User: A lone tryptophan sits among acidic and hydrophobic residues at a site on holo-[acyl-carrier-protein] synthase from Paenibacillaceae. I have a 63-residue minibinder for it.

Target sequence: MEIKIGIDLAFVAKIKKLAESSPEFLEEVFTETERSYCLGKKRCFEHLAARFAAKEAFFKAIGTGIGGGIGWKEIEVRNHFRTGRPYLNLAGKAEEMLASRQIVSVDLSLSHTEELAIAQVALLLE

Starting binder: SLAELLRSMSGPEARRFLGLAELLLDDDYNEADVIRYILDRARRFDTPDARRTIAALEEYARQ

Predicted complex (target, then binder):
């Protein structure tokens, strides 16, 4: 058994600037579910930055980077209904990579301040 | 630079990728990988602006 870890930091101010100036950026990076969840929050840009960091952390953990054909929206952060705990919902090529790399578990942790969001992704390989 | 090229363009697909390219290059992603990603994504759009963006990026990458 093997563990692969990715970690990423995202600056809230950079995400805020892009989100406010480019609806196209939001649509390219975030799913409708993610946009709906985050934009309903008082600290919406911190939540968006955390989701961006989560996608980056996944790319680092899987080791393909952005050049491997996985789109940003294939790595979706959702929240458990009762607990609100964030988790990754994977689709498309990201989901196919789980099987091809024999990844049996994916876990996610998020945190943020007013200035900085952090995400960590852990992959458990068989 | 890649960001300068994308800023010089005015279409919705160029805007879609400009901010993302800036973020990724700030995070030390390889420029060739960023261009490859944008090309893959832009090819999924069947619009004149996507075709212009692709052509500009392919020309830029040849240098």

Advisor: The structures and outcomes here all come from computational prediction, so real binding may differ. Each design is compared with the parent sequence, the best one up to that point.

User: How would Tyr29Arg/Val34Phe change the binder's engagement with the target?

Advisor: It weakens predicted engagement. In the parent, loop residue Tyr29 hydrogen-bonds to the target's Glu56 and lies against Ile66, which the binder's Val34 also touches. Arginine removes the ring and phenylalanine adds bulk, but this design has no reliable pose to show which matters.

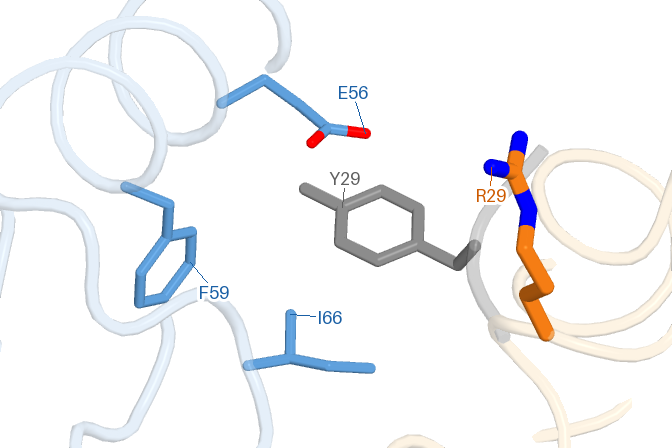
Tyr29Arg overlaid on the parent's pose near Glu56, Phe59 and Ile66, with the old side chain gray, the new one orange and target residues blue. These views use one predicted model apiece and draw its polar contacts as dashes; the description keeps to bonds found in a majority of the models.

User: True or false: Arg16His/Tyr29Phe/Arg44Asp strengthens predicted binding.

Advisor: False; predicted binding gets much weaker, and placement becomes uncertain. Arg16, on the binder's second helix, forms salt bridges with the target's Glu27 and Glu28, which a mostly neutral histidine is unlikely to keep. Phe29 lacks the hydroxyl for bonding to target Glu56, while Arg44 has no stable contact to lose.

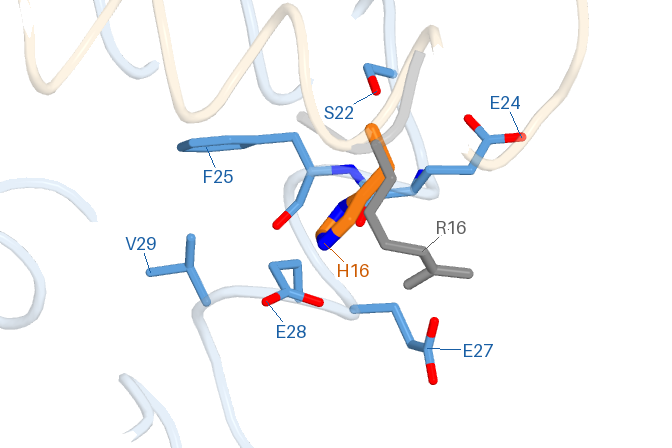
Arg16His overlaid on the parent's pose near target Glu24, Glu27 and Glu28.

User: Tell me whether Tyr29Arg/Tyr37Lys leaves binding better or worse than the parent sequence.

Advisor: Far worse, by prediction. Tyr37, on the binder's third helix, hydrogen-bonds to the target's Glu28 and Trp72 and rests against Ile66 and Trp72. No dependable pose emerges, but flexible, charged chains are probably poor substitutes for two rings covering hydrophobic surface.

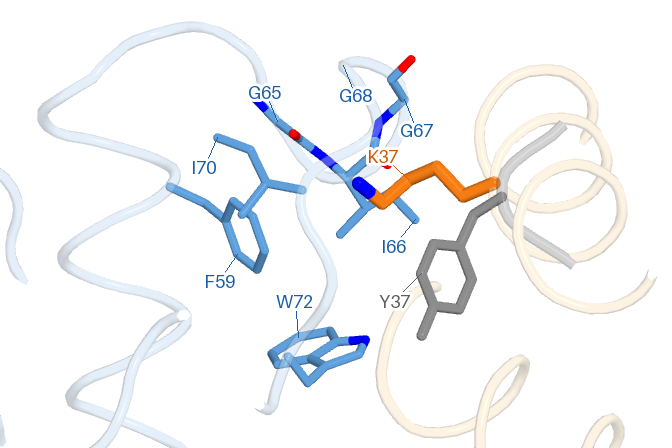
Tyr37Lys overlaid on the parent's pose near target Ile66 and Trp72.

User: Hypothetically, would Pro12Asp/Arg15Met make binding worse or better?

Advisor: Worse, in the model. The binder's Arg15 pairs with target Glu24, which Pro12 grazes, and neither replacement holds a contact. The binder's Arg16 also loses its bridge to target Glu27. Removing a positive charge and adding a negative one likely suits this acidic patch poorly.

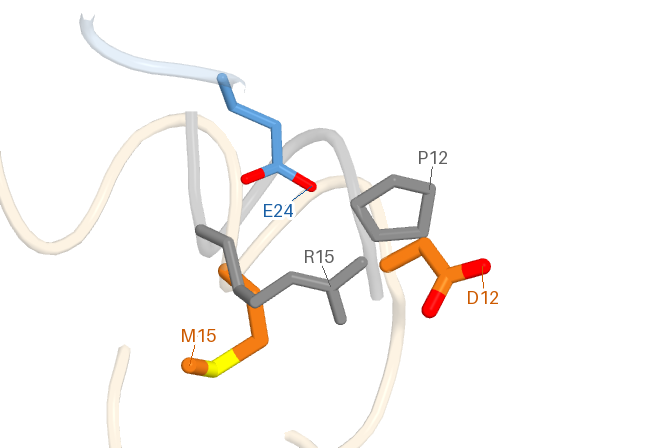
Arg15Met and Pro12Asp beside target Glu24.

User: What would Arg15Lys/Arg41His do to engagement?

Advisor: It is predicted to weaken it. Lys15 still touches target Glu24, but without the salt bridge. His41, on the third helix, gives up arginine's bridge to target Glu28 and touches Gly71 instead. A new bridge from binder Arg44 to target Glu74 apparently fails to compensate.

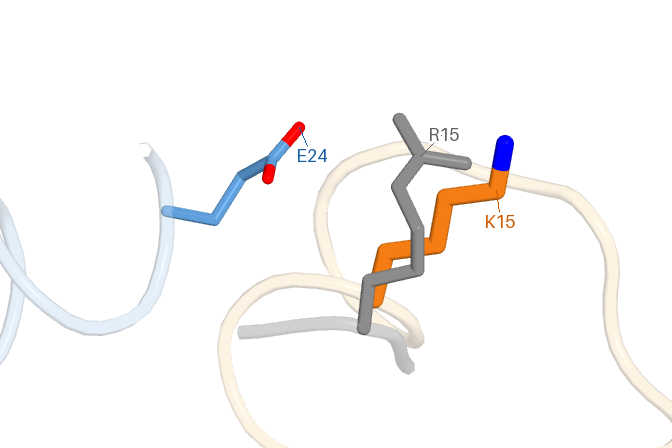
Arg15Lys beside target Glu24.

User: True or false: Leu24Asn/Arg41Gln strengthens predicted binding.

Advisor: False; binding is expected to be far weaker, with no trustworthy pose. In the parent, Leu24 sits against the target's Trp72 and Arg41 pairs with its Glu28. Asparagine is polar and glutamine uncharged, so a hydrophobic contact and a salt bridge plausibly go together.

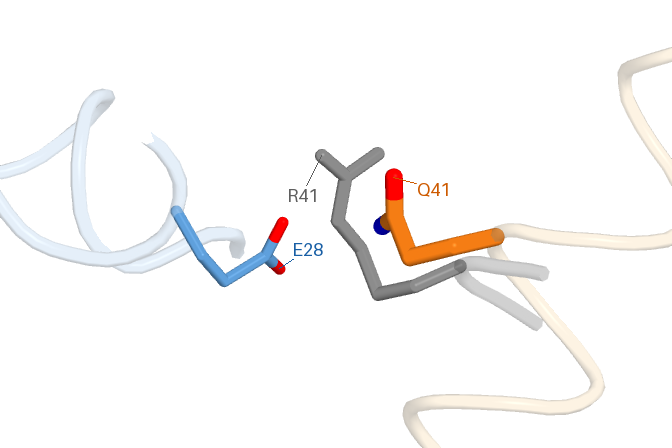
Arg41Gln overlaid on the parent's pose near target Glu28.

User: Does Pro12Glu/Tyr29Asp leave binding better or worse than the parent sequence?

Advisor: Worse, the prediction says. Glu12 loses proline's light touch on target Glu24, and Asp29 keeps none of tyrosine's contacts with target Glu56 and Ile66. Both edits put acids where the parent meets glutamates, so repulsion may contribute.

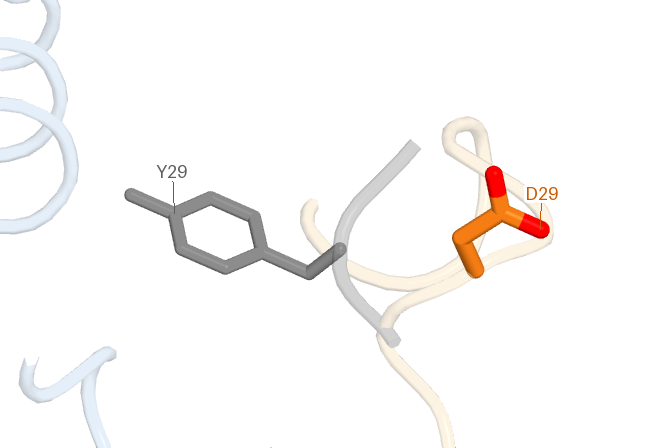
Tyr29Asp, with the parent overlaid on the new pose and no target residue close enough to draw.

User: Would Pro12Arg/Arg15Gln make the binder worse or better?

Advisor: Worse at binding, as modelled. Arg12 takes over the salt bridge to target Glu24, while Gln15 loses contact. Elsewhere, the binder's Arg16 loses its bridge to target Glu27, and its Leu23 leaves target Phe25. Supplying the charge from another helical turn seems not to be equivalent.

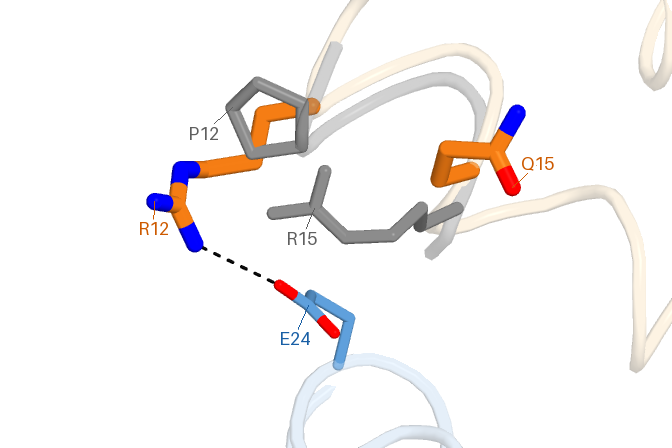
Arg15Gln and Pro12Arg beside target Glu24.

User: How would Arg36Pro/Tyr37Phe change engagement?

Advisor: It weakens computed engagement and leaves the pose unresolved. Arg36 only brushes target Gly67, but proline could distort the binder's third helix. Phe37 keeps the ring while dropping the hydroxyl that bonds to target Glu28 and Trp72. Either edit could be responsible.

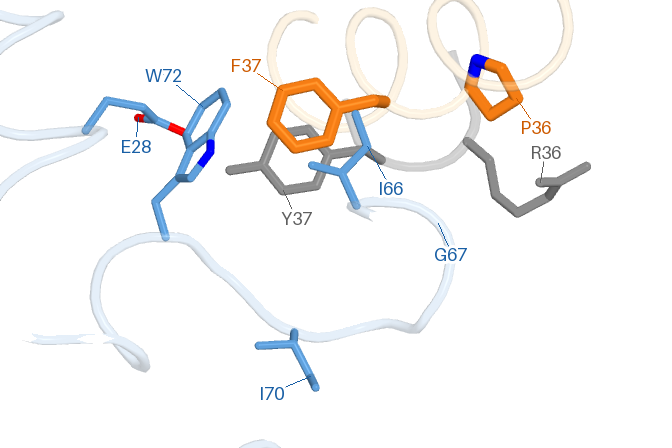
Tyr37Phe and Arg36Pro near target Glu28, Ile66, Gly67 and Trp72.

User: True or false: Gly19Ala/Asp27His/Arg44Glu strengthens predicted binding.

Advisor: True, predicted binding improves, and this becomes the parent sequence. The binder's Asp27 sits close to two like charges, target Asp8 and Glu56. His27 instead hydrogen-bonds to Asp8 and the Leu9 backbone, and nestles against Ala10, Phe52 and Glu56. The binder's Ala19 reaches target Phe25, where glycine only grazes Leu18, and Glu44 holds no contact. Relieving repulsion is a likely explanation, though no edit is isolated.

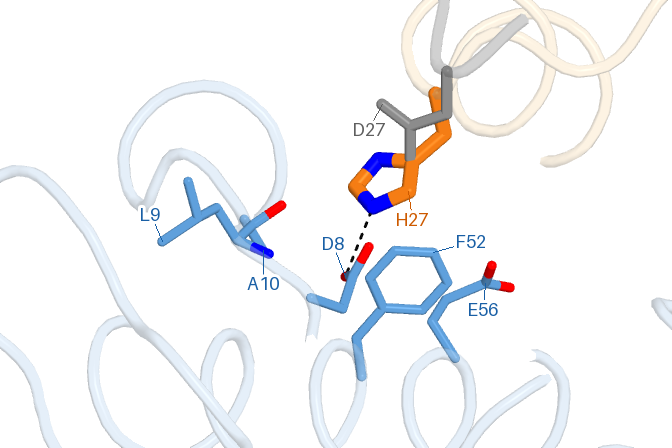
Asp27His among target Asp8, Leu9, Ala10, Phe52 and Glu56.

User: Tell me whether Arg15Asn/Arg16His leaves binding better or worse than this parent.

Advisor: Much worse, by prediction. Asn15 loses the salt bridge to target Glu24. His16 hydrogen-bonds to target Ser22 and Glu28, but arginine's bridge to Glu28 is gone. Neutral hydrogen bonds seem a poor trade for charge pairing here.

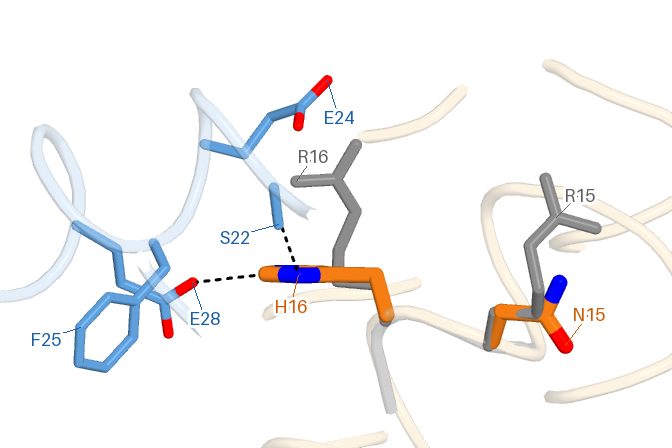
Arg16His and Arg15Asn near target Ser22, Glu24, Phe25 and Glu28, with the parent overlaid on the new pose.

User: Hypothetically, would Leu20His/Leu24Phe make binding worse or better?

Advisor: Far worse in the model, which cannot settle on a placement. The parent's Leu20 lightly touches target Glu28, Val29 and Trp72, and its Leu24 leans on Trp72. A polar ring and a bulky one may fit badly where two leucines sit.

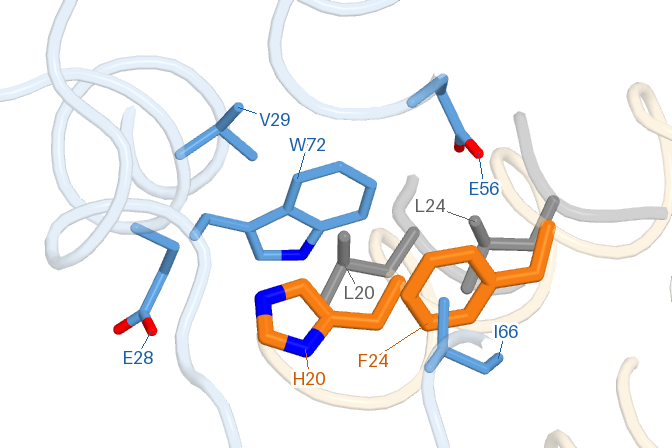
Leu24Phe and Leu20His near target Glu28, Val29, Ile66 and Trp72.

User: How would Ala14Gly/Leu20Ile change engagement?

Advisor: It strengthens predicted engagement, so both edits carry forward. Ile20 settles against target Phe25 and Glu28, in place of leucine's glancing contacts. Binder position 14 stays off the target either way. Isoleucine's branched shape may fit better, though a contribution from glycine cannot be excluded.

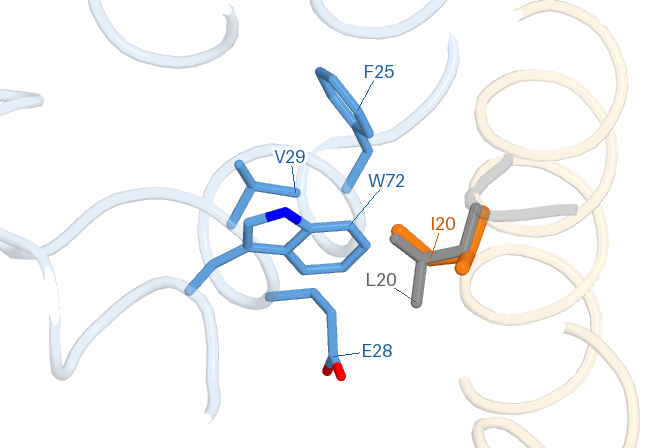
Leu20Ile near target Phe25, Glu28, Val29 and Trp72.

User: True or false: Glu13Gln/Arg52Ala strengthens predicted binding.

Advisor: True, modelled binding improves, making this the new parent. Neither binder position, on the second and fourth helices respectively, holds a target contact before or after, so contacts do not explain the gain.

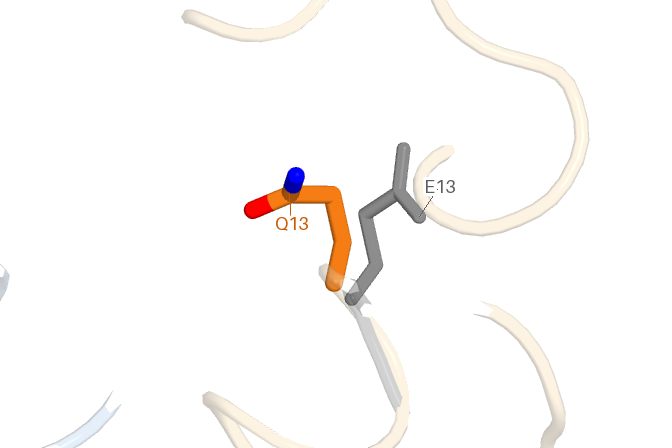
Glu13Gln, with no target residue close enough to draw.

User: Does Phe17Trp/Asn30Glu leave binding better or worse than the parent sequence?

Advisor: Better, by prediction, and both edits are kept. The parent's Phe17 no longer holds a contact, whereas the larger Trp17 reaches target Glu28. The binder's Arg15 also gains a backbone hydrogen bond to target Ser22. Binder loop position 30 stays off the target, so tryptophan's reach is the more visible, though unproven, cause.

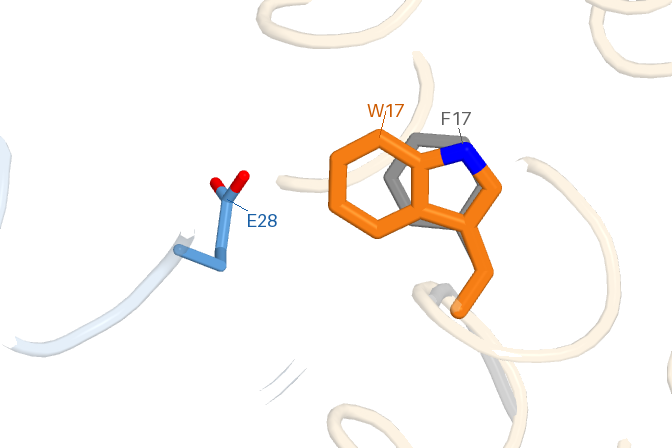
Phe17Trp beside target Glu28.

User: Would Ala19Ser/Leu24Ile make binding worse or better?

Advisor: Worse, as computed. Ser19 still meets target Phe25, and Ile24 keeps leucine's contacts with target Ile66 and Trp72. The binder's Asp26 lies less closely against target Lys14, but the contacts explain little. Both new residues favor helices less than the old ones, which may matter.

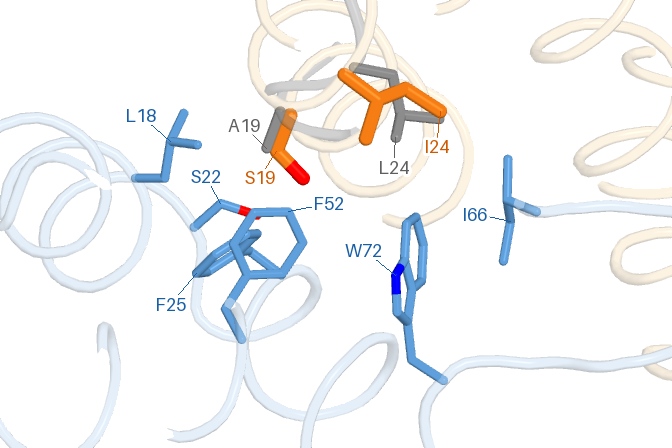
Ala19Ser and Leu24Ile near target Phe25, Ile66 and Trp72.

User: How would Arg16Lys/Tyr29Asp change engagement?

Advisor: It greatly weakens predicted engagement. Lys16 keeps the salt bridge to target Glu28 but loses the one to Glu27. The parent's Tyr29 hydrogen-bonds to target Glu56 and the Ile66 backbone and covers Gly65 and Ile66. Asp29 gives all that up and puts a like charge beside Glu56, which probably adds to the loss.

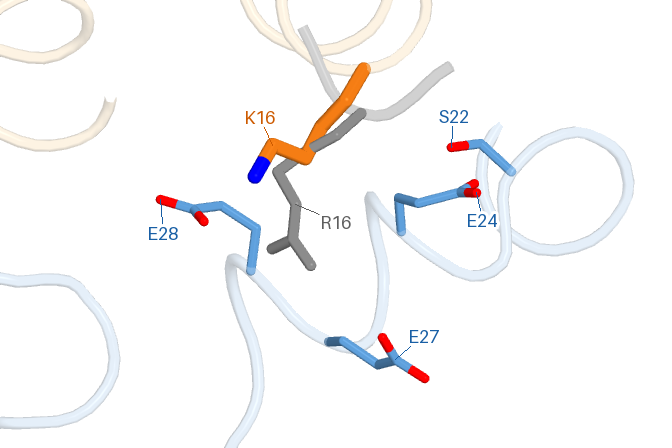
Arg16Lys near target Glu24, Glu27 and Glu28.

User: True or false: Glu22Ile/Asp26Tyr strengthens predicted binding.

Advisor: False; predicted binding gets weaker. Ile22 rests on target Leu18, which glutamate only skims, and Tyr26 lies against target Phe11 and Lys14. However, the salt bridge from binder Asp26 to Lys14 disappears, and the added hydrophobic contact apparently does not repay it.

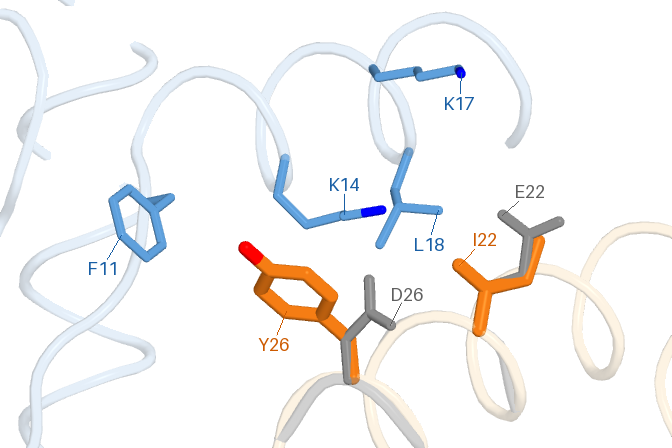
Asp26Tyr and Glu22Ile near target Phe11, Lys14, Lys17 and Leu18.

User: Which design comes out best overall?

Advisor: The one carrying Glu13Gln/Ala14Gly/Phe17Trp/Gly19Ala/Leu20Ile/Asp27His/Asn30Glu/Arg44Glu/Arg52Ala. It is predicted to bind far better than the starting binder, with a confidently modelled interface.

Final sequence: SLAELLRSMSGPQGRRWLAIAELLLDHDYEEADVIRYILDRAREFDTPDARATIAALEEYARQ

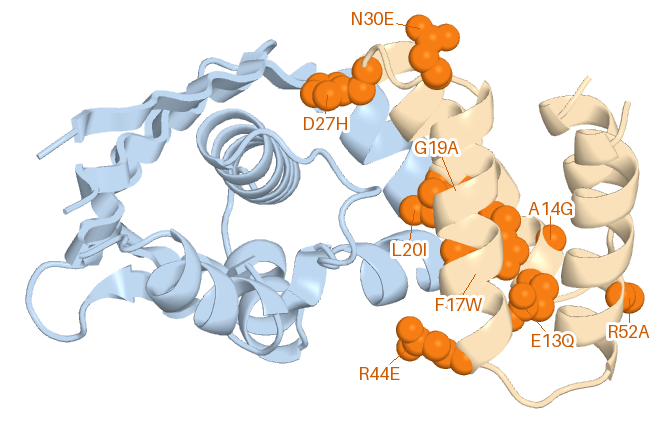
The whole final complex, with the target pale blue, the binder pale orange and side chains that differ from the start as orange spheres.

User: What does this target want from a binder?

Advisor: The predictions favor arginines at binder positions 15, 16 and 41, facing the target's Glu24, Glu27 and Glu28. They favor a hydrophobic face of Ala19, Ile20, Leu23 and Leu24 over the target's Leu18, Phe25, Phe52, Ile66 and Trp72, with binder Trp17 reaching target Glu28. Tyrosines at binder positions 29 and 37 supply rings against target Ile66 and hydrogen bonds to Glu56 and Glu28 respectively. Binder position 26 suits an acid for target Lys14, while position 27 suits histidine beside target Asp8 and Glu56.

They disfavor acids facing those acidic patches, replacing the key arginines even with lysine, losing either tyrosine, and polar or bulky rings at binder positions 20 and 24. Because every design combines edits, these preferences for individual positions remain inferences.